# A two-helix minibinder against translation initiation factor IF-3

The starting design was a 68-residue minibinder that laid two helices and their connecting loop against bacterial translation initiation factor IF-3. Every structure here was computed, and every change in binding was predicted rather than measured.

Target sequence: MQRRSPSFYRRRRDKQQVLQFNANERIKAPRILVIDENGVSLGELDTKKALIIAKERELDLIEVQPKANPPICKILNLGQFQYEQEKHKQKQKARQKKVDIKAIRVSFRIGEHDKKTKQMQARKFIEQGHKVKIDVVLKGREKAYIAQAKTTMEDFANSLDENIIIEQPFTKQGGRLSMIVAKKS

Starting binder: SGEYQESLREYIRSTREMLDKYYMPKRSLESELRSVKGVIEYYRRKGAEVSEEALEVIRELRRRIREQ

Predicted complex (target, then binder):
Amino acid sequence: MQRRSPSFYRRRRDKQQVLQFNANERIKAPRILVIDENGVSLGELDTKKALIIAKERELDLIEVQPKANPPICKILNLGQFQYEQEKHKQKQKARQKKVDIKAIRVSFRIGEHDKKTKQMQARKFIEQGHKVKIDVVLKGREKAYIAQAKTTMEDFANSLDENIIIEQPFTKQGGRLSMIVAKKS
Amino acid sequence: SGEYQESLREYIRSTREMLDKYYMPKRSLESELRSVKGVIEYYRRKGAEVSEEALEVIRELRRRIREQ
């Protein structure tokens, strides 16, 4: 039977020490200026007394300014502080989701089944807040039907959402036709 | 008063760094504002002068409290 390795335990400890402050028994100064969990100064105290106060309140003592004389420490809930940081970081990440341009290739003679599949894919991108680049590649004699291809692209685009806008108008690059559409804000 | 002046300056700088690095909900910002005022008073009684940077930290804390 294998014990769990020390590296697993160390990884949990490493996450808890993202804060670069001495905490609790790691505080070496004999006397400190203490700010309680409500921001109220408790004045200058022996570090041993401050540790007892923090422990009695089920909180942590954090040395926020070791270079001060006396060093300045705060009583706070370290676990709650770390939880709030992680929760806020995830919230910021969600708000900062980048708007990408997602390419959808549509053939000139797309059948109804493939058209429906591409529409569903494009609608998903639009719902996610992305822009959609609609590409049509014309080959051989198809290059004579640019107007029909434009109509097909516009019909495809308008089917995606009631409030679709054209951000990049129809462009032609050789046999490749494209436009970029997005949801109206 | 040089040592106390330096201690106050270091505390204000540390507070600014914490505000830049960490998220604080409204109740924590309010607690921090009280803490900053208390630390300023502690060092003022020992002869330290209140810097413009200290006043800027107080203003920033009040601004963030209003925004929440």

The binder's first helix ran along the target's Val64 to Ile72. Its loop reached a target helix bearing Phe81, Gln85 and His88, and its second helix crossed the target's Leu33, Ile35 and the loop from Glu37 to Gly39. Each trial was made on, and compared with, the best design so far, called the parent.

## Around the target's Asn69 and Lys74

The first trial put isoleucine in place of the binder's Glu3, which lay against the target's Asn69 and hydrogen-bonded to it. The edit was predicted to be tolerated, and the parent stayed. Isoleucine kept the contact without the bond, while the binder's Tyr43 gained a bond to the target's Pro70 backbone. The glutamate's bond seemed dispensable.

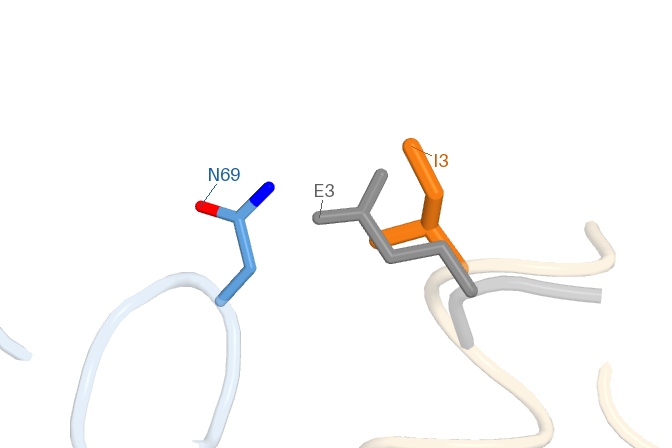
Isoleucine in place of Glu3 beside the target's Asn69, with the old side chain gray, the new one orange and target residues blue. Throughout, dashed lines are the polar contacts of just the one model drawn; the text follows the consensus of the predictions, so the two can differ.

Next came threonine in place of the binder's Ser7 and tryptophan in place of Tyr43. The serine had touched the target's Ala68 and bonded to the Asn69 backbone, and the tyrosine had rested on Ile72. The pair was predicted to be damaging and was dropped. No reliable pose emerged. Added bulk may have crowded this target loop, but neither edit could be blamed alone.

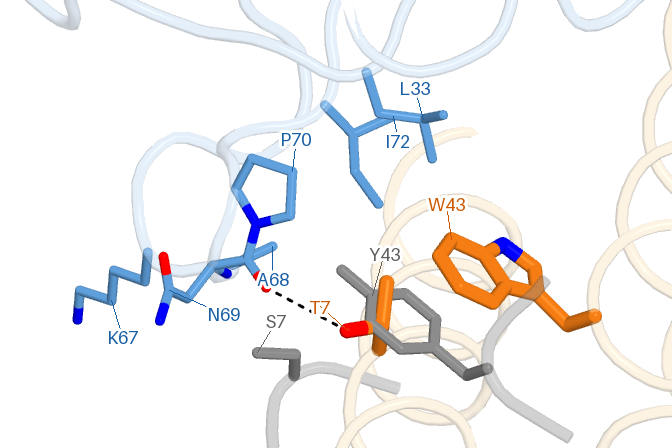
Threonine in place of Ser7 and tryptophan in place of Tyr43, near the target's Ala68, Asn69 and Ile72.

Leucine in place of Glu32, on the binder's second helix, removed a salt bridge to the target's Lys74. Predicted binding was essentially unchanged, and the parent stood. Leucine found no lasting partner, but the binder's Ser31 and Ser35 now bonded to Lys74, perhaps compensating.

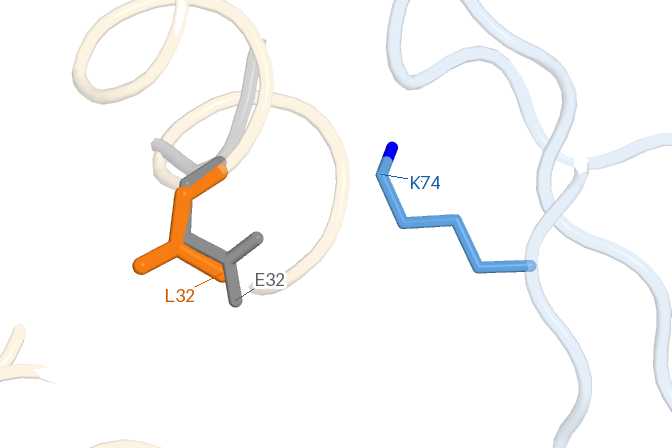
Leucine in place of Glu32, with the target's Lys74.

## The connecting loop and its flanking helices

Phenylalanine was tried in place of the binder's loop residue Tyr23, whose ring met the target's His88 and whose backbone bonded to Gln85. This was predicted to be tolerated but was not kept. Both interactions survived, suggesting that the hydroxyl added little.

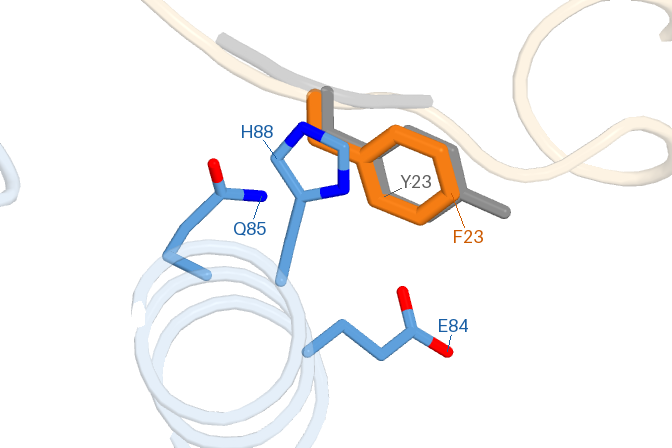
Phenylalanine in place of Tyr23, near the target's Gln85 and His88.

Lysine then went in place of Arg34, a second-helix binder residue that covered the target's Gly39 and bonded to the Asn38 backbone. The prediction was neutral, leaving the parent as it was. Lysine lay against Gly39 and Val40 without that bond, so arginine's guanidinium group appeared unnecessary.

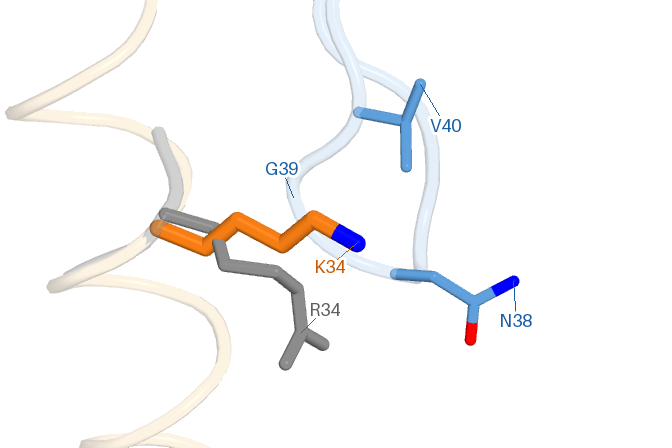
Lysine in place of Arg34, with the target's Asn38, Gly39 and Val40.

Back in the binder's loop, isoleucine was put in place of Tyr22, which nestled among the target's Leu19, Phe81 and Gln85. The result was a predicted loss, and the edit was discarded. The complex could not be modelled with confidence, so no contacts explained it. Branching close to the backbone may have suited this loop poorly.

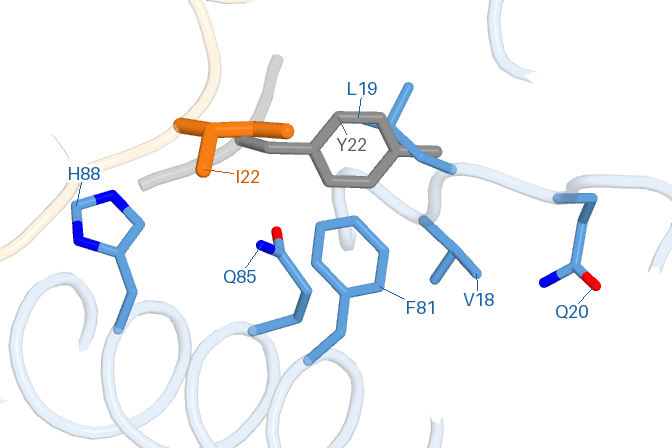
Isoleucine in place of Tyr22, near the target's Leu19, Phe81 and Gln85.

Glycine in place of the binder's Ser31 removed a side chain that touched the target's Asn38, at a position bonded to the backbone of Glu37 and Gly39. It was predicted to be tolerated, though not adopted. Glycine only grazed Asn38 and Gly39, implying that the serine's bonds contributed little overall.

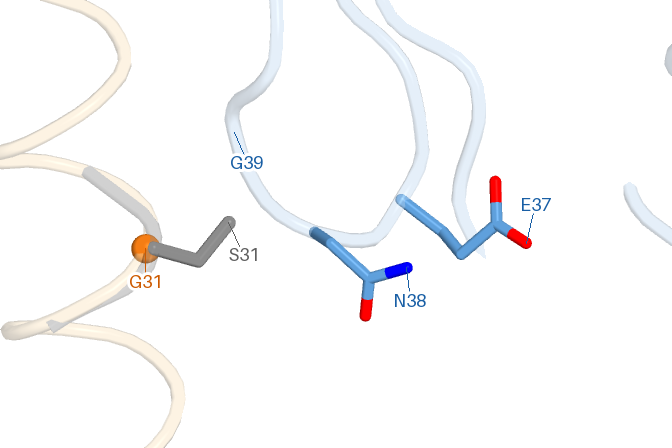
Glycine in place of Ser31, beside the target's Glu37, Asn38 and Gly39.

Another trial put isoleucine in place of the binder's Arg34, again giving up the side chain that bonded to the target's Asn38 and covered Gly39. Predicted binding held level, and arginine remained. Like lysine, isoleucine leaned on Gly39 and Val40, so a positive charge did not seem to be required.

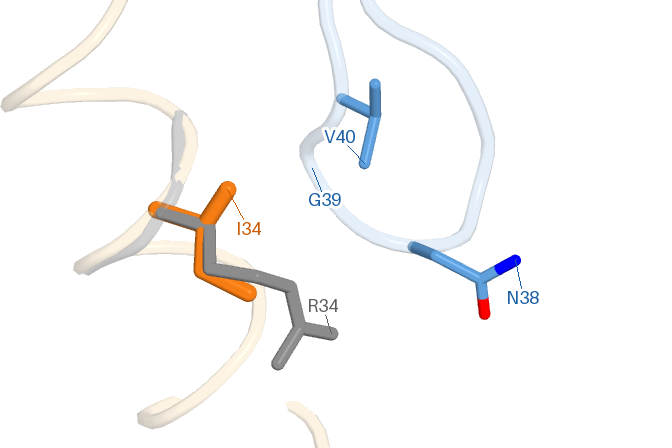
Isoleucine in place of Arg34, with the target's Asn38, Gly39 and Val40.

Glutamate in place of Lys21 reversed a charge at the end of the binder's first helix, where lysine just brushed the target's Gln20. This was predicted to be tolerated, and the parent was retained. Glutamate made no persistent contact, consistent with a peripheral position in this pose.

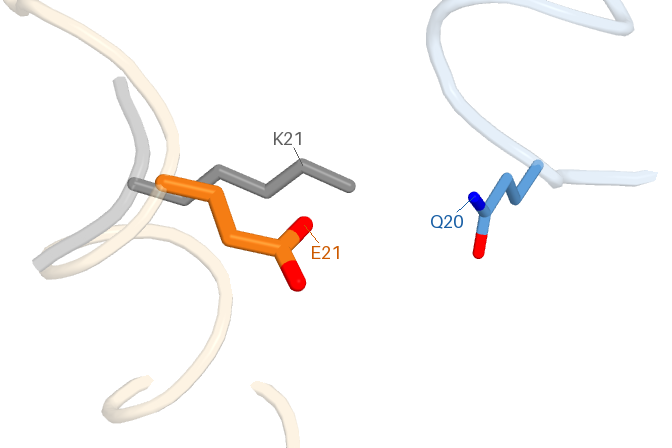
Glutamate in place of Lys21, near the target's Gln20.

The binder's second helix then received tryptophan in place of Arg34 and tyrosine in place of Val39. The arginine had engaged the target's Asn38 and Gly39, and the valine had sat against Ile35. A large predicted loss ruled the pair out. No dependable pose was found. The two rings may have been too bulky for the helix to settle, though their separate effects were unknown.

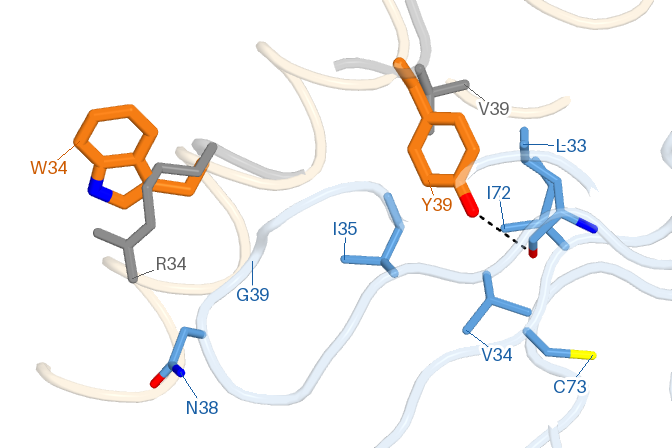
Tryptophan in place of Arg34 and tyrosine in place of Val39, near the target's Ile35, Asn38 and Gly39.

Glutamine in place of the binder's Glu3, the partner of the target's Asn69, was combined with methionine in place of Tyr22, the neighbour of the target's Leu19, Phe81 and Gln85. The combination was predicted to be damaging and was set aside. Glutamine still bonded to Asn69, but methionine missed Leu19. The pose shifted, and the binder's Tyr23 and Ser31 lost their bonds to the target's Gln85 and Glu37. Poorer seating of the loop was a plausible cause, although neither edit was isolated.

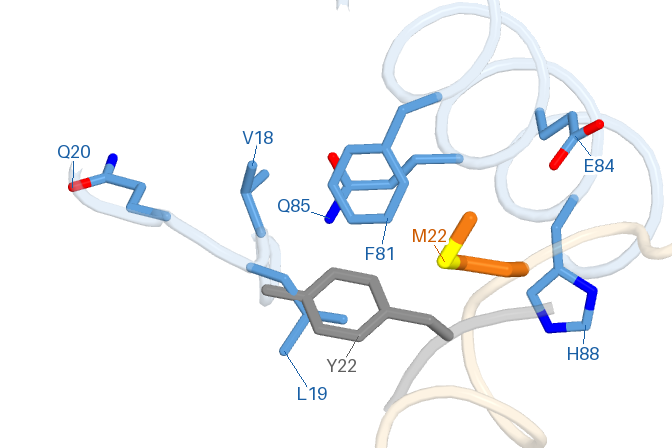
Methionine in place of Tyr22, near the target's Leu19, Phe81 and Gln85.

## Along the first helix and across to the second

Threonine went in place of the binder's Ser14, which bonded to the target's Val64 backbone from the middle of the first helix. The edit was predicted to be advantageous, and this design became the parent. Threonine bonded to Gln65 instead and touched the target's Phe21. Its methyl group probably added nonpolar contact while the hydroxyl stayed useful.

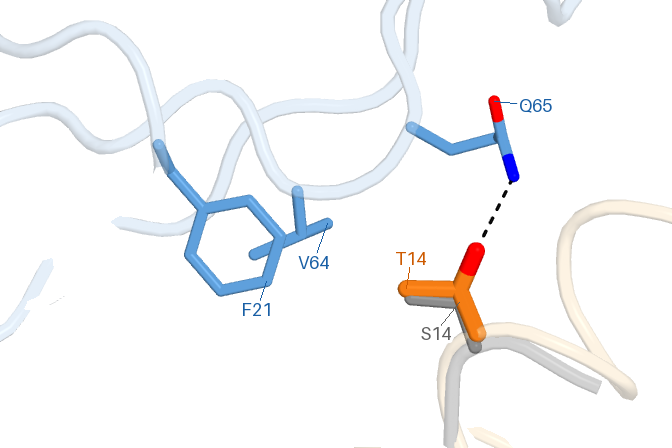
Threonine in place of Ser14, with the target's Phe21, Val64 and Gln65.

The next trial put leucine in place of the binder's Tyr22, which met the target's Leu19, Phe81 and Gln85, and phenylalanine in place of Tyr43, which lay on the target's Ile72. Together they gave a predicted gain, and both were carried forward.

Leucine kept the tyrosine's partners and added Glu84, while phenylalanine extended its contact to Asn69 and Pro70. The binder's Glu17 and Lys21 now reached the target's Leu19, and its Asp20 backbone bonded to His88, although its Tyr23 lost the bond to Gln85 and its Met18 left Phe21. Leucine, branched farther from the backbone than isoleucine and more compact than methionine, may have seated the loop better. Shedding the hydroxyl at 43 may also have let that ring lie closer, and the credit could not be divided.

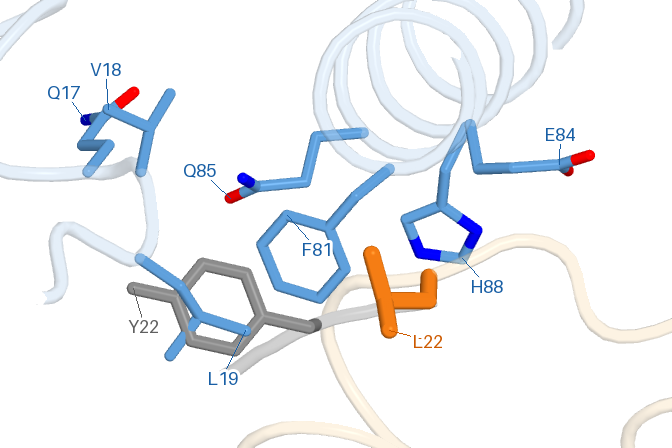
Leucine in place of Tyr22, among the target's Leu19, Phe81, Glu84 and Gln85.

Aspartate in place of the binder's Glu3, which bonded to the target's Asn69, was then paired with tyrosine in place of Phe43, which covered Asn69, Pro70 and Ile72. This was predicted to be severely damaging, and the parent stood. Aspartate preserved the Asn69 interactions. Tyrosine bonded to the Pro70 backbone but rested only against Ile72, and the binder's Thr14, Asp20 and Lys21 lost contacts. The pattern suggested a preference for phenylalanine, but the aspartate could have contributed.

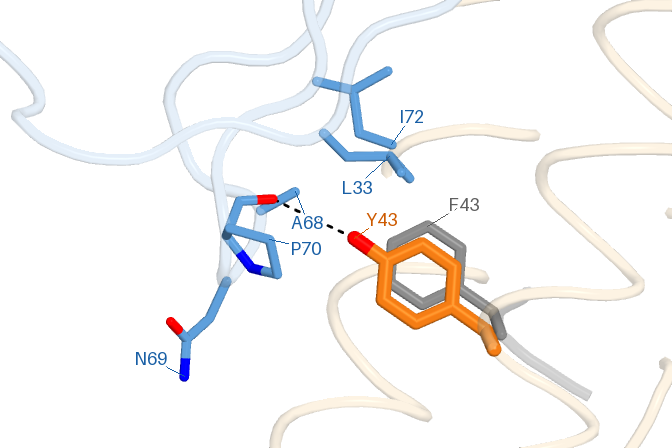
Tyrosine in place of Phe43, near the target's Asn69, Pro70 and Ile72.

Leucine was put in place of the binder's Glu10, which lay along the target's Gln65 and bonded to it through the backbone. A predicted gain made this the new parent. Leucine preserved both interactions and also reached Lys67, probably lying against its aliphatic stem. The binder's Tyr11 gained contact and a hydrogen bond with the target's Lys74, while Thr14 parted from the target's Phe21.

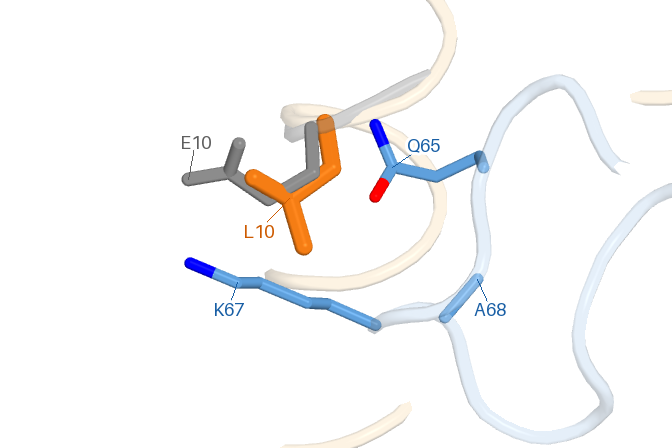
Leucine in place of Glu10, with the target's Gln65, Lys67 and Ala68.

Alanine was tried in place of the binder's Ser35, which formed a backbone-to-backbone hydrogen bond with the target's Gly39. It was predicted to be tolerated and was not retained. That bond persisted, as it needed no hydroxyl. The binder's Tyr11 lost its hold on the target's Lys74, suggesting that this interaction was not essential.

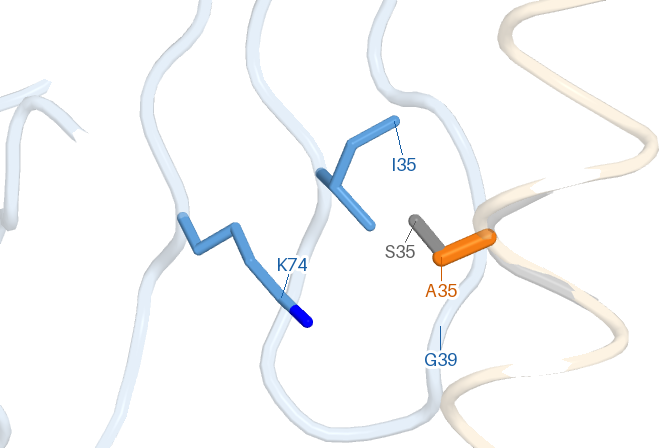
Alanine in place of Ser35, near the target's Ile35, Gly39 and Lys74.

## The interface as a whole

The best design carried leucine at 10, threonine at 14, leucine at 22 and phenylalanine at 43. Its interface was confidently modelled, and its predicted gain over the start was large.

Final binder: SGEYQESLRLYIRTTREMLDKLYMPKRSLESELRSVKGVIEYFRRKGAEVSEEALEVIRELRRRIREQ

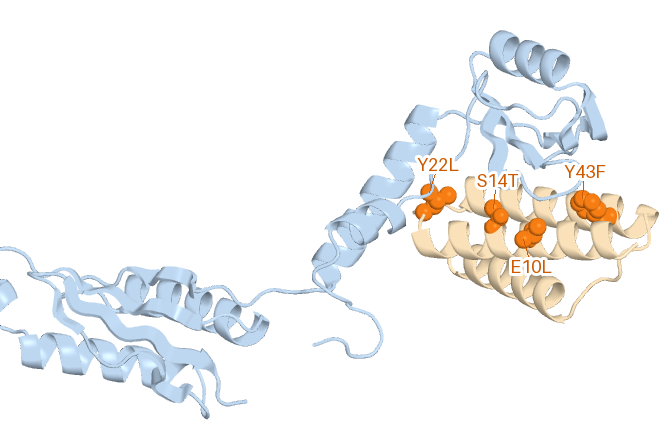
The final complex, with the target pale blue, the binder pale orange and the side chains that differ from the start as orange spheres.

The predictions favored closely fitted, mostly nonpolar side chains. On the binder's first helix, that meant leucine at 10 against the target's Gln65 and Lys67, and threonine at 14, touching Val64 and bonding to Gln65. They also favored, as a pair, leucine at 22 among the target's Leu19, Phe81, Glu84 and Gln85, and phenylalanine at 43 over Asn69, Pro70 and Ile72. Either aromatic tried at 23 served against the target's His88. The binder's Tyr11 and Tyr42 covered the target's Ile72 and Leu33 but were never varied.

Binder positions 3, 21, 31, 32, 34 and 35 each accepted the loss of their original polar group with little predicted effect. The predictions argued against isoleucine at 22 and against enlarging 7 with 43, or 34 with 39. They also disfavored methionine at 22 with glutamine at 3, and a return to tyrosine at 43 with aspartate at 3.